# Side-chain preferences of a nanobody against a MazG-domain protein

The target is a protein containing a putative catalytic core domain of the NTP pyrophosphohydrolase MazG. The site considered here comprises its N-terminal tail, the short strand that follows, and two helical stretches, one early in the chain and one near its end.

Target sequence: MNQIQIGINEIAGARRLAEHCHRQALNAGWWNDPETGEPHELTPERFAQKLCLIHSEVSEAMEGHRKGLMDDKLPHRQMTEVELADAVIRIFDLGGRAGHDIIGAVIEKLAYNAERADHKPENRAAPGGKKY

The binder is a nanobody (VHH) of 120 residues.

Starting sequence: QVQLVESGGGMVQPGGSLRLSCAASGFDSSDYGLSWVRRAPGKGPEWVSYINPNGHILIYADSVKGRFTISRDNAKNTLYLQMNSLKPEDTALYYCARDDYFRPNVDPYWGQGTQVTVSS

Computed backbone of the complex, before any changes:
Amino acid sequence: MNQIQIGINEIAGARRLAEHCHRQALNAGWWNDPETGEPHELTPERFAQKLCLIHSEVSEAMEGHRKGLMDDKLPHRQMTEVELADAVIRIFDLGGRAGHDIIGAVIEKLAYNAERADHKPENRAAPGGKKY
Amino acid sequence: QVQLVESGGGMVQPGGSLRLSCAASGFDSSDYGLSWVRRAPGKGPEWVSYINPNGHILIYADSVKGRFTISRDNAKNTLYLQMNSLKPEDTALYYCARDDYFRPNVDPYWGQGTQVTVSS
């Protein structure tokens, strides 16, 4: 049986980091109208817009990968590493705004995926398994 | 009737081991996450460990991680806690609980508890 063994403080630490991402976005005014200062509502359209911004960070990671680039602002890191980190920051910010427990969901999903045979590489290559 | 009955407690010297058991009845334990909770003298409850319904997620308090091992046998409707390298601060009344770490709004059920005493 595949098991995930985690300390309670490790989970709490990850959740605090996710909360910090959202807190920093709030403090920087990312959820306020830049001219009036009024708070934005999280409408379905704004939610979709934020999802597109996450996609844009993943696309930037792909470009950095294709070109083998280092990051301009953090030149000791590859651009792929930093753009993926930017995507994670945006995911935690949107999750925080929407009241989602992203960390809890990740943990539950990891356990679920470990049980499913079609997520195992050997099963994907085996006769009768999924090939893609 | 939902019932949780703990056993396996006792007196042990520091560095010793004990194995706690919790017999569940009145429900199918395989549908629920289960926890061990302890209450030391003069203190409130402290979650010790949690195991999810299928047994793939194990969560430990940092004070017991590496020393305690939670497990379950769904065919026997039984929860276990193997406690190794016991310390005097582990002295407490240990409860088995149907209290899901990820779903705090589910009605909790607690057993009567089993006493663990670690002393010279």

Residues are numbered sequentially along each chain, without an antibody numbering scheme. All structures and binding effects described here are computed, and none is measured. Each round makes one mutation in the best design so far and compares the variant with that design.

## 1. L58M

Versus the starting design, L58M is predicted to bind worse. The mutation replaces a branched side chain in the binder's CDR2 loop with a longer, more flexible one. Neither design can be placed reliably on the target, so contacts cannot explain the difference. Leu58 stays.

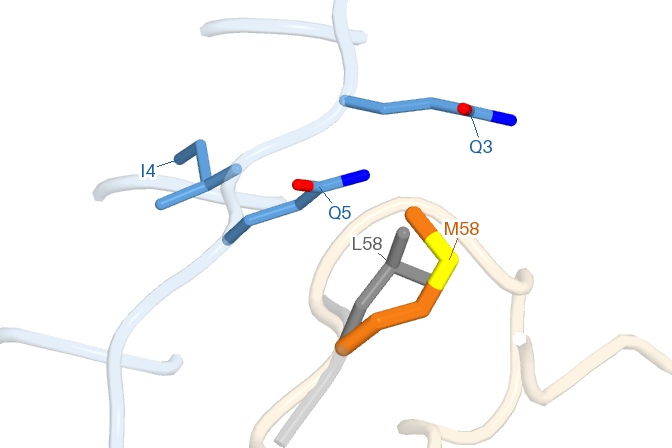
L58M is shown with the old side chain in gray, the new one in orange, and target Gln3, Ile4 and Gln5 in blue. Only one of the repeated predictions is pictured each time, with dashes for its possible hydrogen bonds; only those that persist from model to model count as bonds in the text.

## 2. I57W

Under I57W, predicted affinity for the target goes down. This neighboring CDR2 position receives a much larger, aromatic side chain. Its bulk may be unwelcome, but the binding geometry is uncertain both before and after. The starting design is retained.

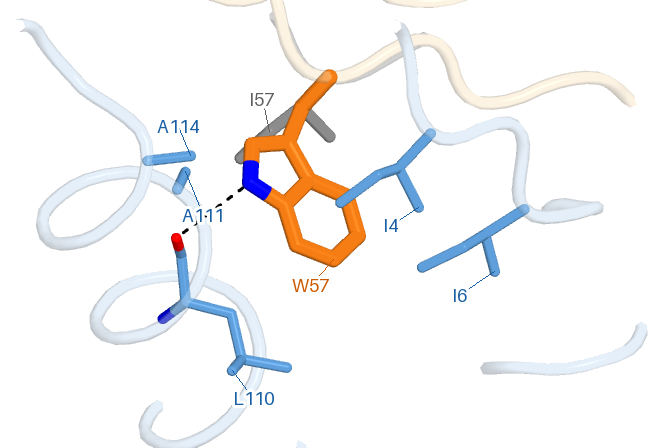
I57W is shown near target Ile4, Ile6, Leu110, Ala111 and Ala114, with the old binder overlaid on the new pose.

## 3. L58F

According to the prediction, the L58F variant binds worse than the starting design. Phenylalanine keeps the position hydrophobic while adding a rigid ring. Again there is no dependable model of the complex to interpret, and the mutation is dropped.

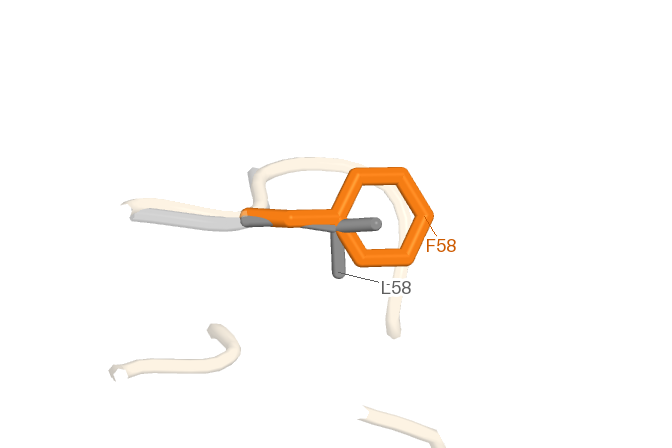
L58F is shown with the old binder overlaid on the new pose and no target residue close enough to draw.

## 4. I57L

If the binder is given I57L, it is expected to bind the target better. With Ile57 its placement is uncertain, whereas Leu57 settles against Ile4 and Ile6 of the target's strand and Ile107 and Ala111 of its late helix. The two side chains are isomers, so the gain probably reflects shape: leucine branches farther from the backbone and may fit this hydrophobic patch more easily. I57L is carried forward.

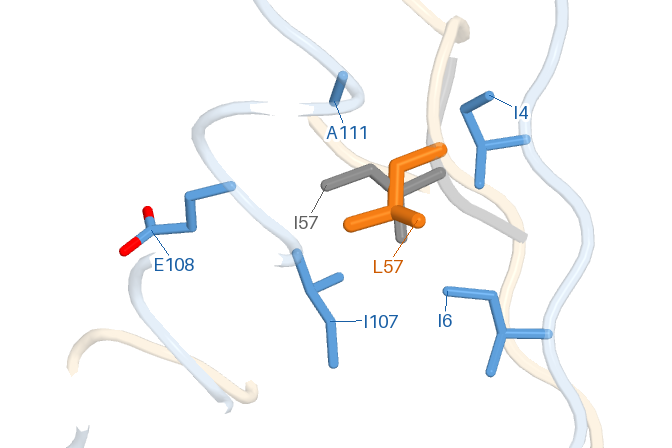
I57L is shown among target Ile4, Ile6, Ile107, Glu108 and Ala111.

## 5. L58R

When L58R is modeled, the complex is strongly destabilized. In the best design so far, Leu58 rests against target Gln3 and Gln5, while its backbone hydrogen-bonds to those of target Ile4 and Ile6, as in a β-sheet. With arginine, no reliable binding mode remains. A long, charged side chain may disturb this strand pairing, and Leu58 is kept.

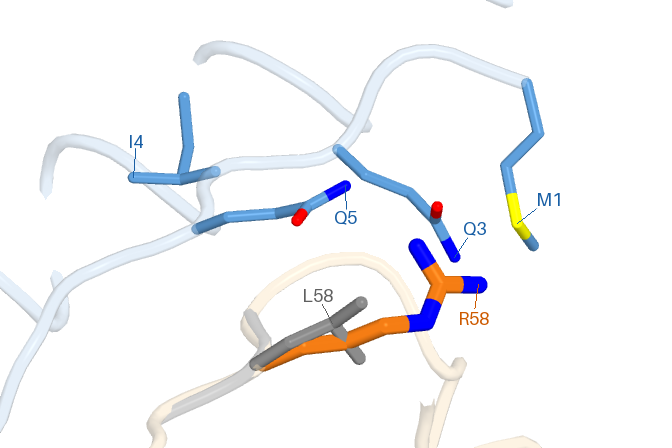
The L58R variant is overlaid on the earlier pose beside target Met1, Gln3, Ile4 and Gln5.

## 6. F102G

Versus the best design so far, F102G is predicted to bind far worse. Phe102, in CDR3, lies against Gly104, Ile107 and Glu108 of the target's late helix. Glycine removes the whole side chain, and the binder's placement becomes uncertain. The ring probably serves as an anchor, covering the surface left open by target Gly104, and it is retained.

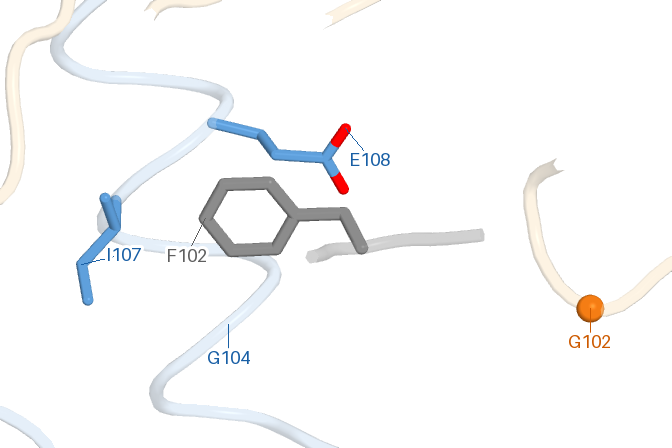
The F102G variant is overlaid on the earlier pose beside target Gly104, Ile107 and Glu108.

## 7. L57V

Under L57V, computed affinity falls sharply. Leu57 bridges target Ile4, Ile6, Ile107 and Ala111, whereas the valine variant has no well-defined position on the target. Valine is shorter and, like isoleucine, branches next to the backbone, which suggests that both reach and shape matter here. Leu57 stays.

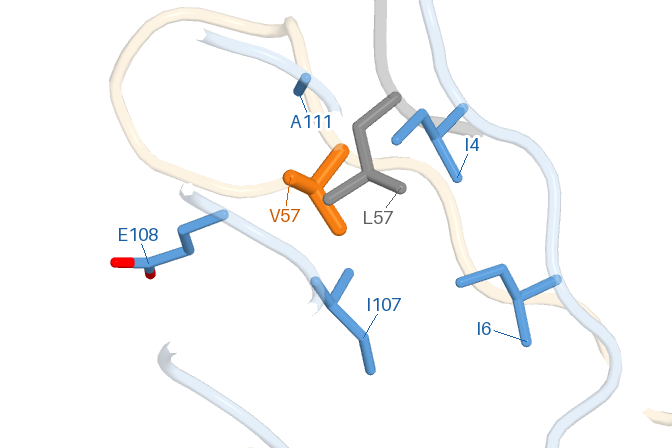
L57V is shown among target Ile4, Ile6, Ile107, Glu108 and Ala111.

## 8. N54S

According to the prediction, the N54S variant binds better than the best design so far. Asn54 in CDR2 hydrogen-bonds to target Glu115, while the smaller serine simply rests against it. Nearby, binder His56 gives up a hydrogen bond to the backbone of target Asn2, and its packing against target Asp118 becomes a hydrogen bond. The benefit may therefore come through a rearranged neighbor. N54S is carried forward.

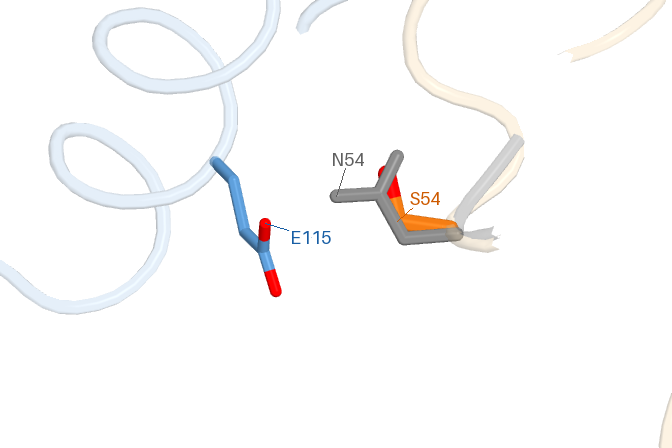
N54S is shown beside target Glu115.

## 9. G55H

If the binder is given G55H, it is expected to bind worse. Gly55 in CDR2 forms a hydrogen bond from its backbone to target Gln3. Histidine preserves this and also touches target Met1, so the contacts do not explain the loss. The loop may need a backbone conformation that glycine adopts more readily. Gly55 stays.

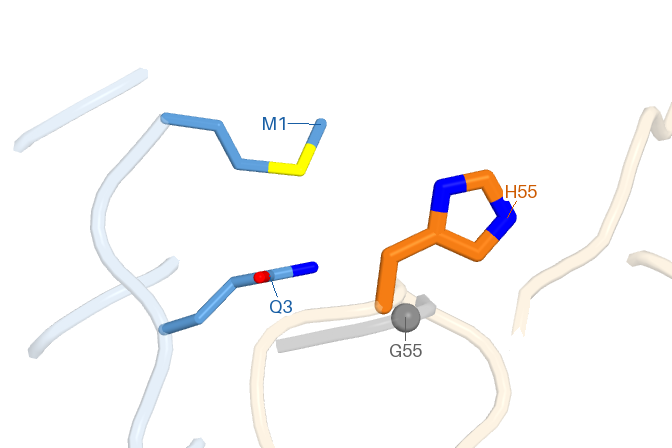
G55H is shown beside target Met1 and Gln3.

## 10. H56M

When H56M is modeled, the complex is destabilized. His56 in CDR2 contacts target Met1, Ala114 and Glu115 and hydrogen-bonds to Asp118. Methionine keeps the backbone pairing with target Ile4 and exchanges the Met1 contact for Asn2 and Ala111, but loses the bond to Asp118. Binder Tyr101 also loses contact with target Ile8. The new packing apparently fails to compensate, and His56 is kept.

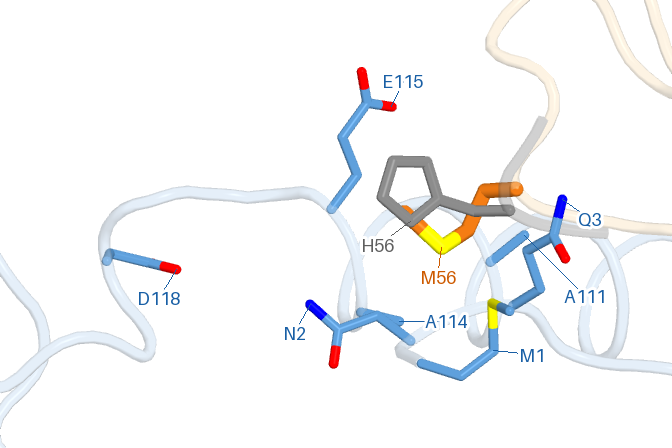
H56M is shown with target Met1, Asn2, Gln3, Ala111, Ala114, Glu115 and Asp118.

## 11. D99L

Versus the best design so far, D99L is predicted to bind better. Neither aspartate nor leucine at this CDR3 position makes a persistent contact with the target. Elsewhere, binder Asp62 in the framework gains hydrogen bonds to the backbone of target Ile8 and Asn9. The effect seems indirect, perhaps arising from a change in how the loop sits once its charge is altered. D99L is carried forward.

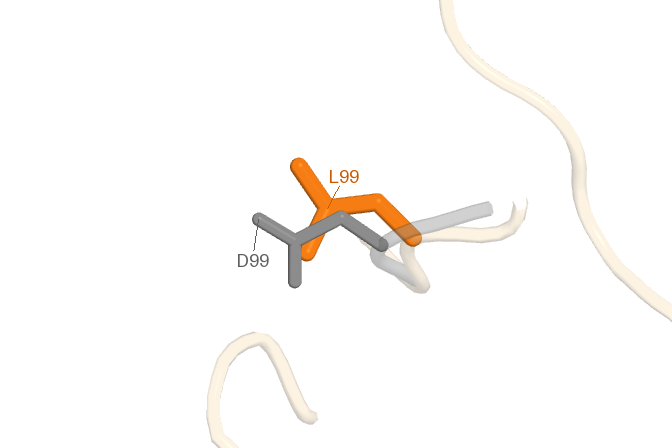
D99L is shown with no target residue close enough to draw.

## 12. Y101F

Under Y101F, predicted affinity holds roughly steady. Either ring at this CDR3 position lies against target Ile8 and Ile11, suggesting that the hydroxyl contributes little. A salt bridge appears between binder Arg103 and target Glu108 without a clear net benefit, and Tyr101 remains.

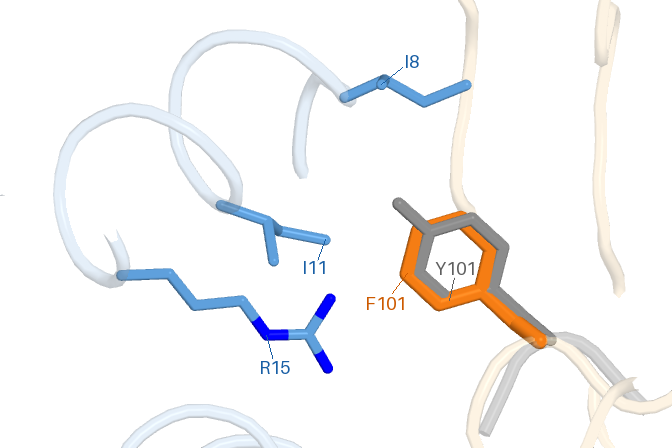
Y101F is shown beside target Ile8, Ile11 and Arg15.

## 13. G55W

According to the prediction, the G55W variant binds worse than the best design so far. Like histidine, tryptophan keeps the backbone hydrogen bond to target Gln3 and adds contact with Met1. Binder Arg103 also gains a salt bridge to target Glu108. A loss despite these additions again suggests that the loop prefers glycine, which is retained.

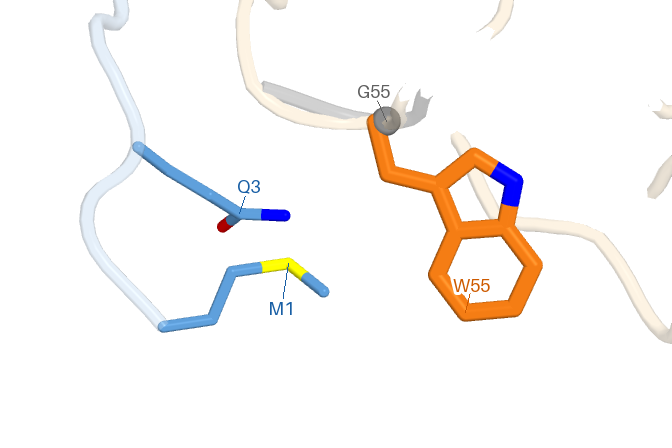
G55W is shown beside target Met1 and Gln3.

## 14. F102Y

If the binder is given F102Y, it is expected to bind far worse. Tyrosine covers the same target residues as phenylalanine: Gly104, Ile107 and Glu108. Binder Tyr101 gains a hydrogen bond to target Arg15, but binder Asp62 loses its bonds to the backbone of target Ile8 and Asn9. The added hydroxyl may be hard to accommodate without shifting the wider interface. Phe102 stays.

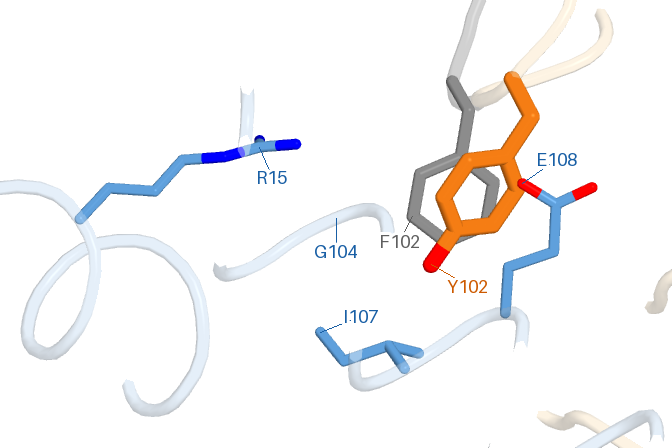
F102Y is shown with target Arg15, Gly104, Ile107 and Glu108.

## 15. H56K

When H56K is modeled, the complex becomes less stable. Lysine keeps the contacts with target Met1 and Glu115 and the backbone pairing with Ile4, and forms a salt bridge to Asp118 in place of the hydrogen bond. Binder Ser54 gains a hydrogen bond to target Glu115, but position 56 no longer touches target Ala114. Charge pairing seems an incomplete substitute for the fit of the histidine ring, and His56 is kept.

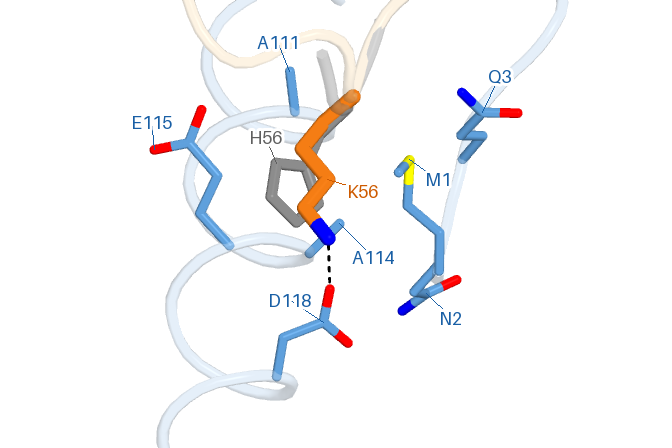
H56K is shown with target Met1, Asn2, Gln3, Ala111, Ala114, Glu115 and Asp118.

## 16. L58Y

Versus the best design so far, L58Y is predicted to bind far worse. Leu58 lies along the target strand from Gln3 to Ile6, whereas the tyrosine variant cannot be positioned with confidence. Since methionine, phenylalanine and arginine also fare worse, leucine's compact shape probably matters beyond its hydrophobicity. The mutation is dropped.

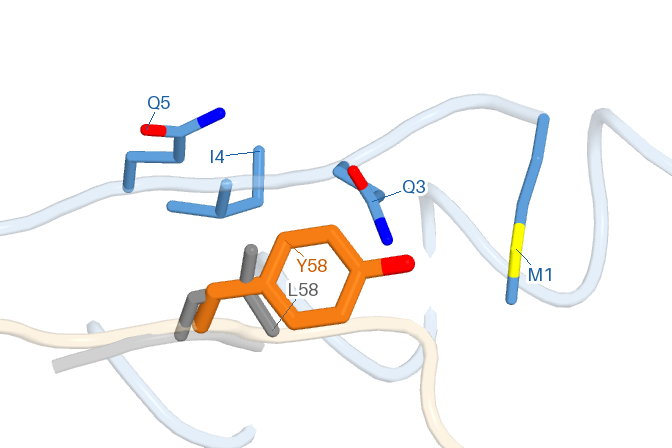
The L58Y variant is overlaid on the earlier pose beside target Met1, Gln3, Ile4 and Gln5.

## 17. D100H

Under D100H, computed affinity stays about the same. Asp100 in CDR3 has no lasting contact with the target, while histidine hydrogen-bonds to target Glu108. Binder Leu57 meanwhile loses contact with target Ala111, and the two changes may offset each other. Asp100 remains.

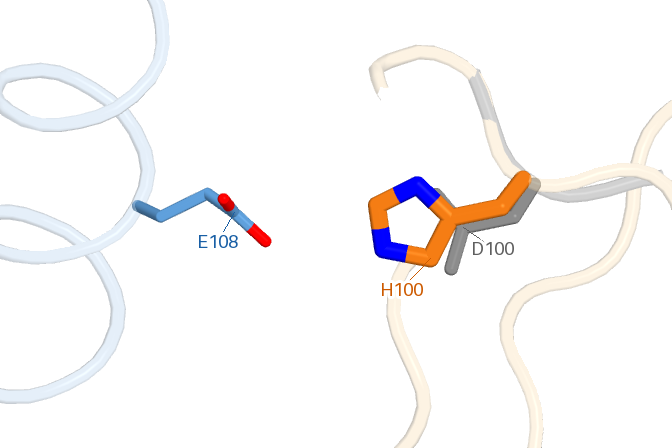
D100H is shown beside target Glu108.

## The best design and what the target favors

The best design overall is I57L+N54S+D99L. It is predicted to bind far better than the starting design, and its interface is modeled with confidence.

Final sequence: QVQLVESGGGMVQPGGSLRLSCAASGFDSSDYGLSWVRRAPGKGPEWVSYINPSGHLLIYADSVKGRFTISRDNAKNTLYLQMNSLKPEDTALYYCARLDYFRPNVDPYWGQGTQVTVSS

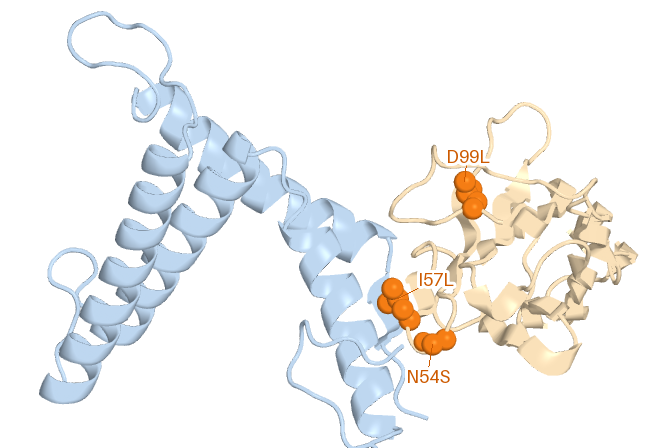
The final complex is shown with the target in pale blue, the binder in pale orange, and the side chains changed by I57L+N54S+D99L as orange spheres.

The predictions favor a binder that pairs with the target's N-terminal strand through the backbones of His56, Leu58 and Tyr60, and covers the adjacent hydrophobic surface. Binder Leu57 bridges strand and helix, Phe102 lies on the late helix, and Ile59 and Tyr101 cover target Ile8 and Ile11. Polar contacts link binder His56 to target Asp118, binder Asp62 to the target backbone at Ile8 and Asn9, and binder Lys65 to target Glu10.

Among the side chains tried, the predictions favor leucine at binder positions 57 and 58, phenylalanine at 102, histidine at 56, glycine at 55 and the small serine at 54. Leucine is preferred to aspartate at 99, apparently indirectly, while 101 accepts tyrosine or phenylalanine and 100 accepts aspartate or histidine. They disfavor β-branched or very bulky residues at 57, longer or aromatic ones at 58, large rings at 55, flexible chains at 56, and either removing or hydroxylating the ring at 102.